The target is the copper amine oxidase-like N-terminal domain-containing protein from Paenibacillus rigui, or possibly one domain of it.

Target sequence: MIGKVVDGVVDVTVNGNKLNSQAITIDGTSYLPVRDIGNVLGLKVDYDTATGVIVNTPSTDKQDKIKELGEKSREIFEERKKINDTIILPYEIDNGKPKDDDYYGAKKKIDEMTTELNDIYNKLQEISKQK

Starting binder: SIEEDLENVLEIIEYFRPVFGFGDSEVSILKSAVRREARRPGASFQSLMKTLFATMEIVLDEIERRRQ

Predicted starting complex, target first:
């Protein structure tokens, strides 16, 4: 790039949307920040010092979102099981133990976690519509 | 369609494989349960997902029991 003359500056339109940024032309080649094109196309643009600029298509982003929701689901399963095994189950196997604030607090927490799982179902359904 | 919903849930199971550390036997159990639910009248994406998560709890409990 050093020592070369800019041939011109041109407007850029992507799928009918005119970008705020303009391309510069050097020796017949037009240059534009890849993030500007990625943002208009709905692509995820990242940078990694080992790899450089990374552009992900919607299908790659879909996989990452599903895996993230899977991780959240796993955490909920583990914590819900822990609450059930350590707090709820002792009340259920001891017929003489009266249910108290600890029991009802644990049941409420489990209900909240079940609601979180239902929210994950909805997010997975929305992501499944993407192709 | 329920056929599209089934295919999408089967795909989700494959993405969940590394997240939960499922082997081929666990994945087969999960897919069989979801396919069975898909054949029931009134099956939906939500019923497939509920079946999947219920089956995953059973599978995860069994894995934990074997390590004890």

Every structure and outcome here comes from computation, and no affinity has been measured.

What do F to Q at position 16 and E to D at position 57 do to the starting binder's grip on the target?

Result: They are predicted to loosen it sharply. Binder F16 lay against target I66 and G70, while binder E57 touched target F77 and formed a salt bridge with R80. The variant cannot be placed reliably, so its contacts are unknown. The starting binder remains the parent, the best design so far and the base for each step.

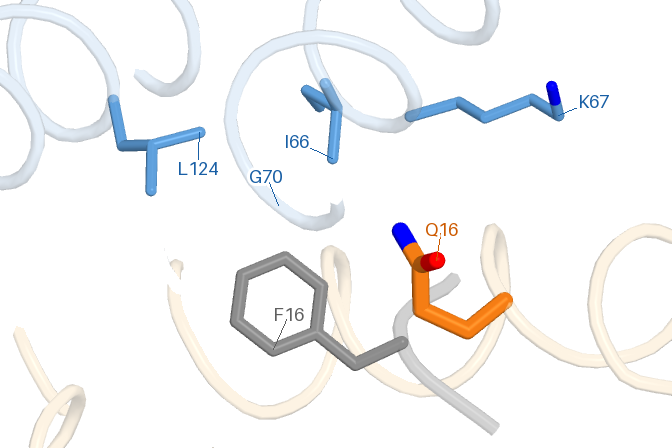
F to Q at position 16 near target I66, K67, G70 and L124, with the old side chain gray, the new one orange and target residues blue. Only one of the repeated predictions is pictured each time, with dashes for its possible hydrogen bonds; only those that persist from model to model count as bonds in the text.

Do M to Q at position 56 and D to A at position 61 help or harm?

Result: They harm predicted binding. Glutamine only grazes target F77, where methionine sat snugly, and alanine cannot keep the salt bridge to target K81. Either loss could matter.

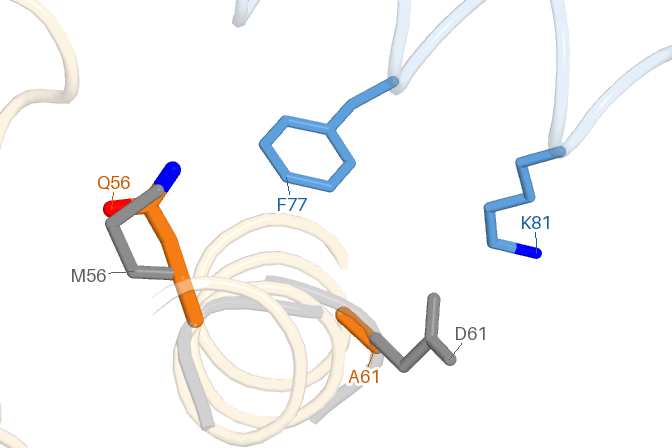
M to Q at position 56 and D to A at position 61, with target F77 and K81.

If only better binders make the budget, does a variant with E to Q at position 11, F to M at position 20 and E to Y at position 57 qualify?

Result: It doesn't; predicted binding plunges. The old glutamates paired with target K62 and R80, and the phenylalanine covered target G70, R74 and F77. No trustworthy pose emerges to show which loss counts most.

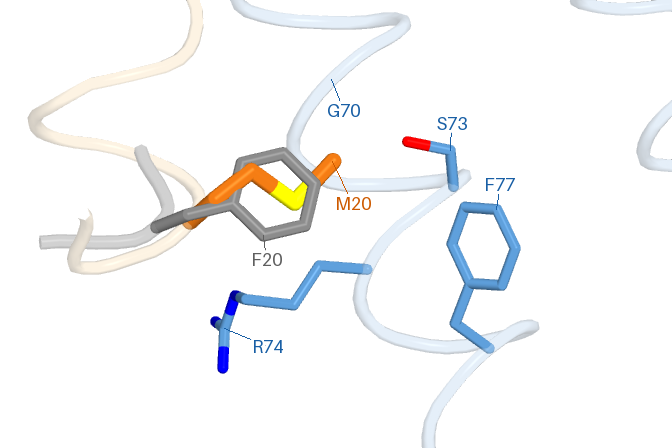
F to M at position 20, with target G70, S73, R74 and F77.

With N to L at position 8 and F to Q at position 53, would binding get stronger?

Result: No, it is expected to weaken greatly. Binder N8 touched target S128, and binder F53 nestled among target S73, F77, L117 and Y121. A polar amide may suit that largely greasy patch poorly, though the new pose is too uncertain to tell.

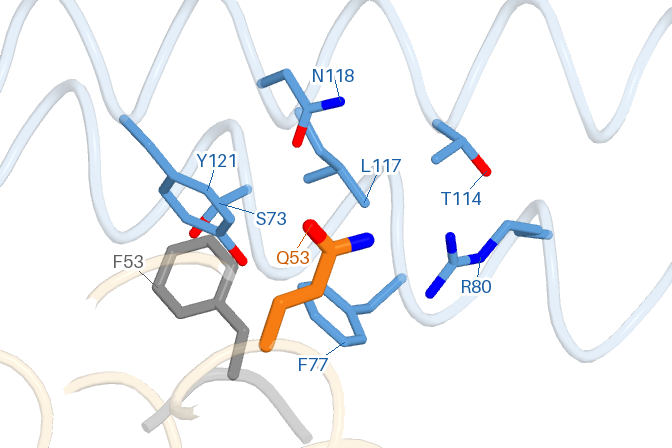
F to Q at position 53, with target residues including S73, F77, L117 and Y121.

Are F to S at position 20, F to M at position 45 and E to L at position 57 likely to strengthen binding?

Result: No, the prediction is far weaker. The binder gives up two rings, one beside target G70, R74 and F77, the other on target L124 and Q125, plus the charge facing target R80. Again it finds no dependable placement.

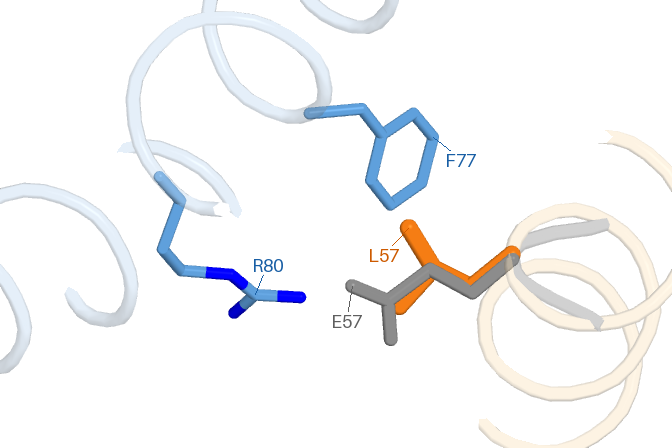
E to L at position 57 near target F77 and R80, with the variant laid onto the parent's pose.

What's the likely effect of Y to R at position 15 and F to T at position 53?

Result: Likely no real shift in modelled binding. Arginine keeps tyrosine's contacts with target Q63 and I66. Threonine reaches less of the target than phenylalanine, but still touches F77 and adds a hydrogen bond to Y121, which may compensate. The parent stays.

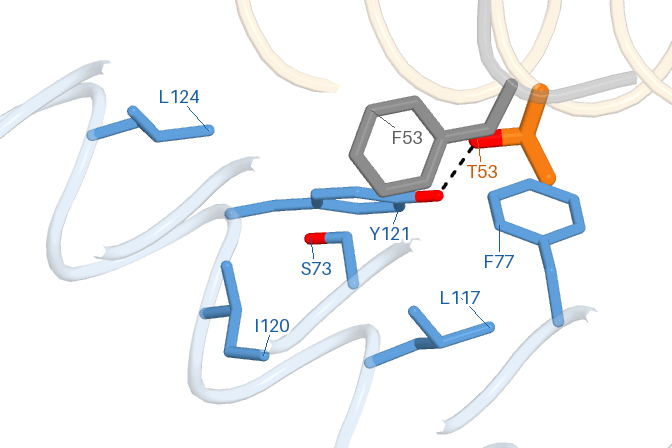
F to T at position 53, with target residues including S73, F77, L117 and Y121.

What do N to T at position 8 and E to D at position 57 do to the interaction?

Result: They loosen it in the prediction. Threonine only brushes target S128. Aspartate still meets target F77 and R80, but binder F45 loses target L124 and binder K50 loses target Y121. Keeping the charge is not enough here.

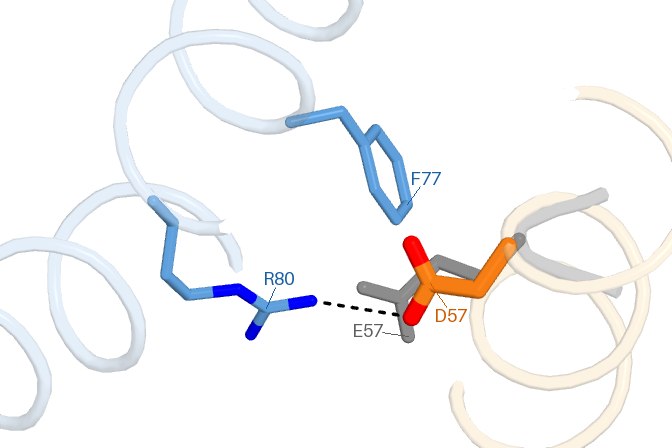
E to D at position 57, with target F77 and R80.

Do N to D at position 8 and Y to I at position 15 help or harm?

Result: They help predicted binding, and this variant becomes the parent. Aspartate stays on target S128, while isoleucine adds target K67 to the contacts with Q63 and I66. Binder F20, F45 and F53 also gain neighbors, although binder E11 loses its salt bridge to target K62. A closer overall fit may explain the gain.

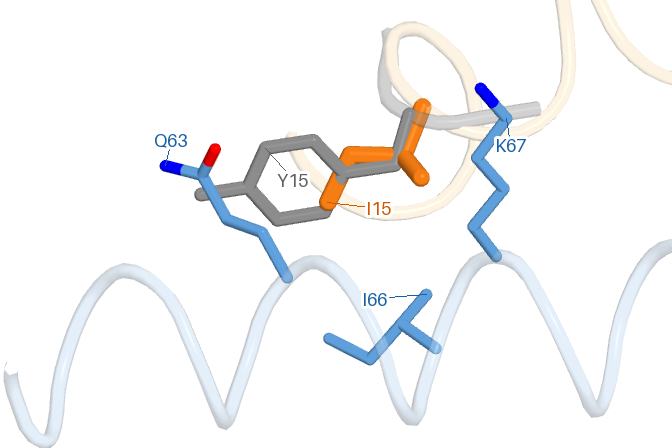
Y to I at position 15, with target Q63, I66 and K67.

Would D to N at position 8, I to G at position 15 and S to K at position 25 earn a place in the budget?

Result: They wouldn't; computed binding is flat. Asparagine still touches target S128, and binder position 25 has no lasting contact either way. Glycine gives up most of isoleucine's contact, but the salt bridge from binder E11 to target K62 returns, perhaps offsetting that.

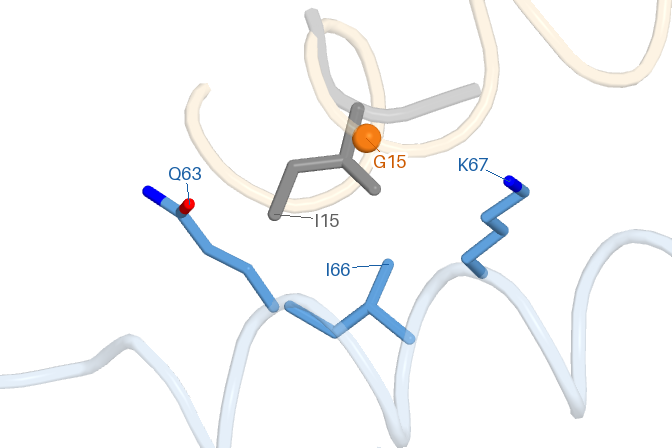
I to G at position 15, with target Q63, I66 and K67.

If the binder carried I to G at position 15 and M to I at position 56, would it bind more strongly?

Result: No, predicted binding stays about the same. Isoleucine takes over methionine's contact with target F77. Glycine again makes only glancing contact while the bridge to target K62 reappears, suggesting that binder position 15 is forgiving.

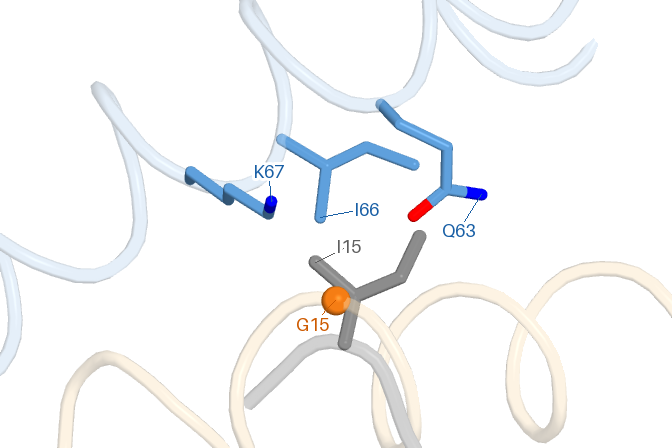
I to G at position 15, beside target Q63, I66 and K67.

Are E to S at position 7 and R to S at position 39 likely to strengthen binding?

Result: No, they are predicted to be neutral. Neither binder position holds a steady contact with the target, before or after.

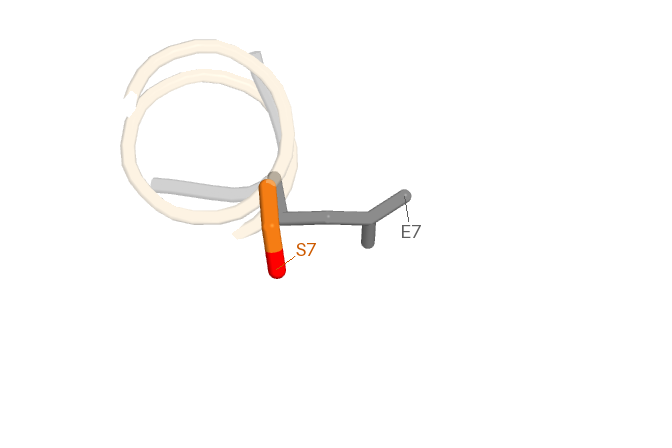
E to S at position 7, with no target residue close enough to draw.

What's the likely effect of V to R at position 19 and F to H at position 45?

Result: A large predicted loss. Binder V19 fitted against target K67, G70 and E71, and binder F45 against target L124, Q125 and S128. Arginine may be unwelcome between target K67 and R74, but without a credible pose this is conjecture.

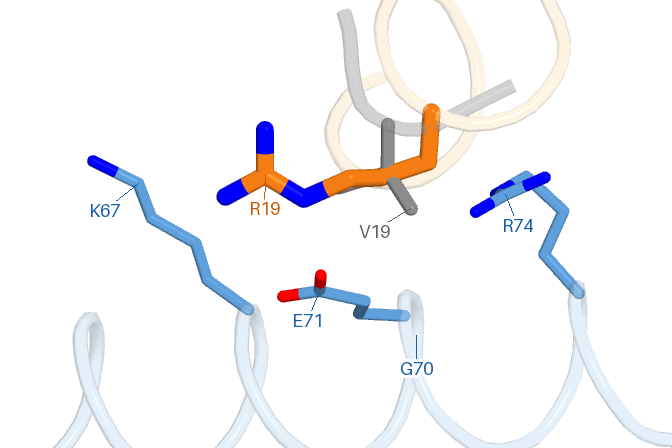
V to R at position 19, with target K67, G70, E71 and R74.

What do Q to K at position 46 and L to Y at position 60 do to the interaction?

Result: They tighten the modelled interaction, giving a new parent. Lysine touches target Y121, as glutamine did. Leucine rested on target F77, whereas tyrosine reaches target R74 and E78 and hydrogen-bonds to E78. That polar reach is a plausible cause, though the changes are not tested apart.

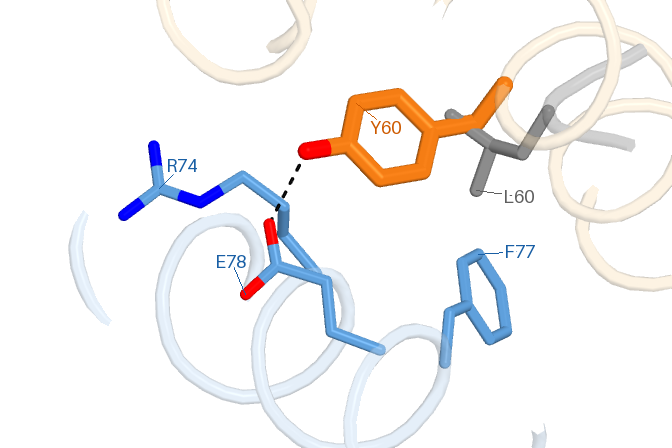
L to Y at position 60, with target R74, F77 and E78.

Do S to N at position 1 and F to L at position 45 help or harm?

Result: Neither, by the prediction. Binder position 1 stays out of the interface. Leucine keeps target Q125 and trades L124 and S128 for K129, so a ring seems optional here. Neither change is kept.

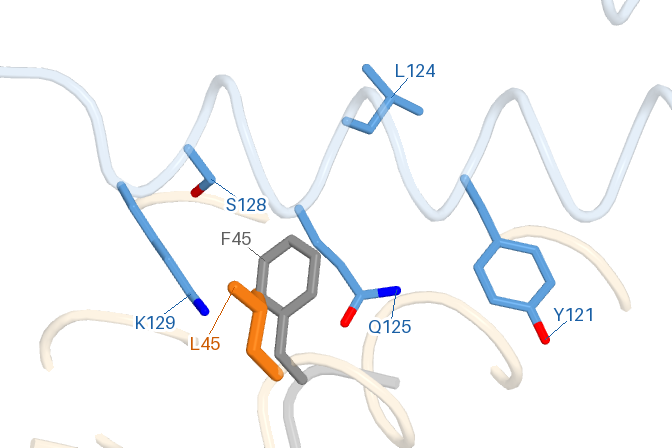
F to L at position 45, with target Y121, L124, Q125, S128 and K129.

Do F to L at position 45, E to K at position 57 and Y to R at position 60 deserve the budget?

Result: They don't; predicted binding falls steeply. Leucine, tolerated a step ago, still lies on target Q125. Arginine replaces tyrosine's contacts with a salt bridge to target E78, but lysine puts a positive charge beside target R80, where glutamate was attracted. That repulsion is a likely contributor.

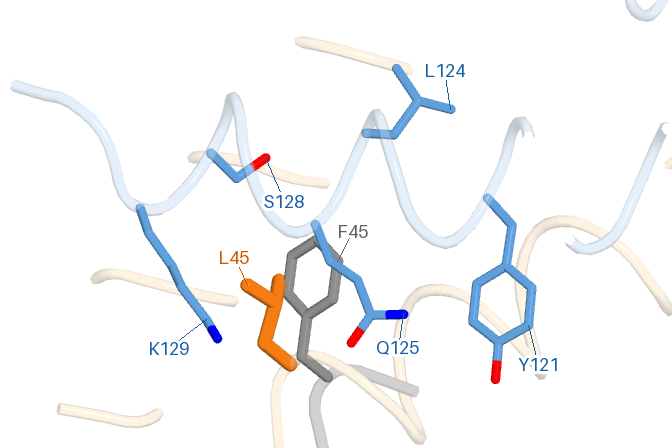
F to L at position 45, beside target Y121, L124, Q125, S128 and K129.

With F to R at position 20, F to W at position 53 and E to K at position 57, would binding get stronger?

Result: No, it is predicted to be much weaker, and the binder shifts. Arginine pairs with target E71 but sits near the like-charged R74. Tryptophan leaves target L117, I120 and L124 for G70, R74 and F77, and lysine loses the bridge to target R80. The new contacts apparently cannot replace the old fit.

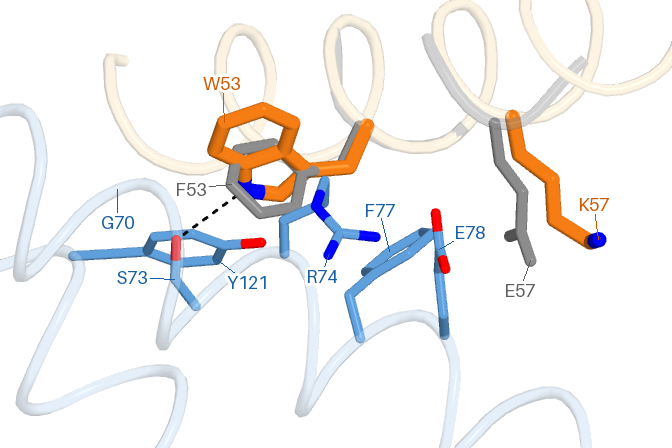
F to W at position 53 and E to K at position 57 near target S73, F77, E78 and Y121, with the old binder laid onto the new pose.

Are D to I at position 8, V to F at position 19 and M to Q at position 49 likely to strengthen binding?

Result: No, the prediction weakens. Isoleucine adds target Q125 and K129, and glutamine trades target L124 for a hydrogen bond to N118. But the pose moves, binder I12 and F16 leave target I66, and position 19 loses its backbone hydrogen bond to target R74. Phenylalanine may be too bulky there.

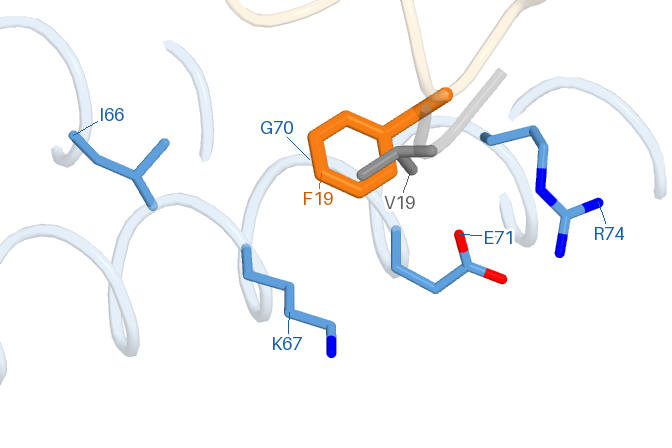
V to F at position 19, with target I66, K67, G70, E71 and R74.

What's the likely effect of G to D at position 23, E to R at position 37 and M to Y at position 56?

Result: A predicted gain, so all three enter the parent. Binder positions 23 and 37 make no steady target contact. Tyrosine keeps methionine's hold on target F77 and adds a hydrogen bond to E78, making it the likeliest contributor. Binder K46 also gains a hydrogen bond to target N122.

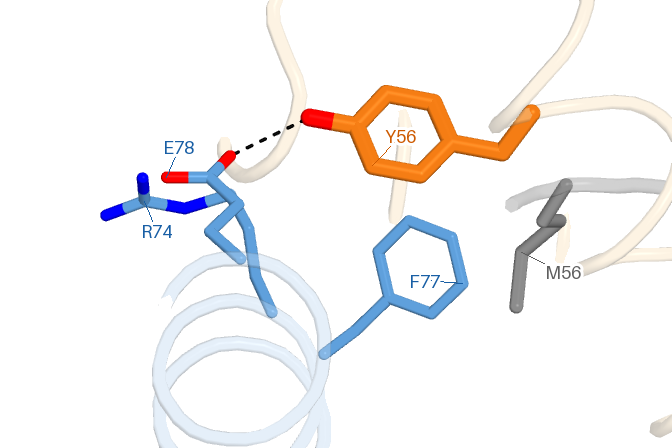
M to Y at position 56, with target R74, F77 and E78.

What do V to A at position 19, F to T at position 53 and E to D at position 64 do to the interaction?

Result: They loosen it, as modelled. Alanine keeps the backbone bond to target R74 but loses K67 and G70. Threonine gives up target S73 while hydrogen-bonding to Y121, and aspartate withdraws from the like-charged target E78. Since threonine was tolerated earlier, alanine is a reasonable suspect.

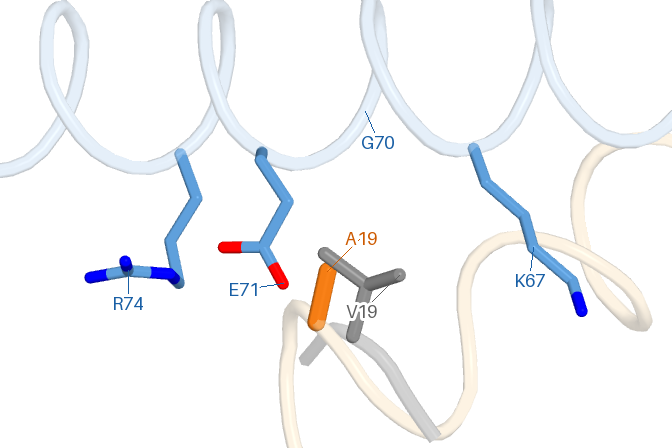
V to A at position 19, with target K67, G70, E71 and R74.

The best design is therefore the parent that introduced Y56. It carries D8, I15, D23, R37, K46, Y56 and Y60, has a confidently modelled interface, and is predicted to bind far better than the start.

Final binder: SIEEDLEDVLEIIEIFRPVFGFDDSEVSILKSAVRRRARRPGASFKSLMKTLFATYEIVYDEIERRRQ

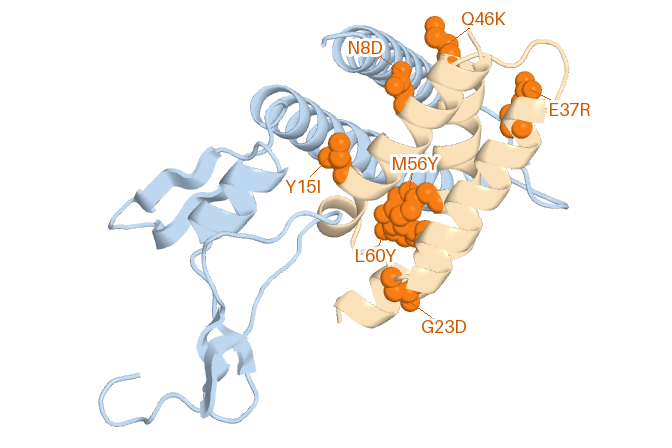
The final complex, with the target pale blue, the binder pale orange and side chains that differ from the start as orange spheres.

The predictions favor a nonpolar core with hydrogen bonds at its rim. On the binder's first helix, that means F16 and F20 around target G70, and a medium-sized V19 whose backbone bonds to target R74. On its third helix, M49 and F53 cover target Y121, F53 also reaches target F77, and position 45 accepts phenylalanine or leucine near target Q125. Tyrosines at binder positions 56 and 60 suit the surface around target F77 and E78, offering both a ring and a hydroxyl. Binder position 15 is flexible in its needs.

The predictions disfavor positive charge at binder positions 19, 20 and 57, near target R74 and R80, and glutamine in place of the nonpolar side chains at 16, 49, 53 and 56. Every variant replacing binder E57 fares worse, although its salt bridge is not seen in the final model. Because changes always came in groups, these preferences are inferences.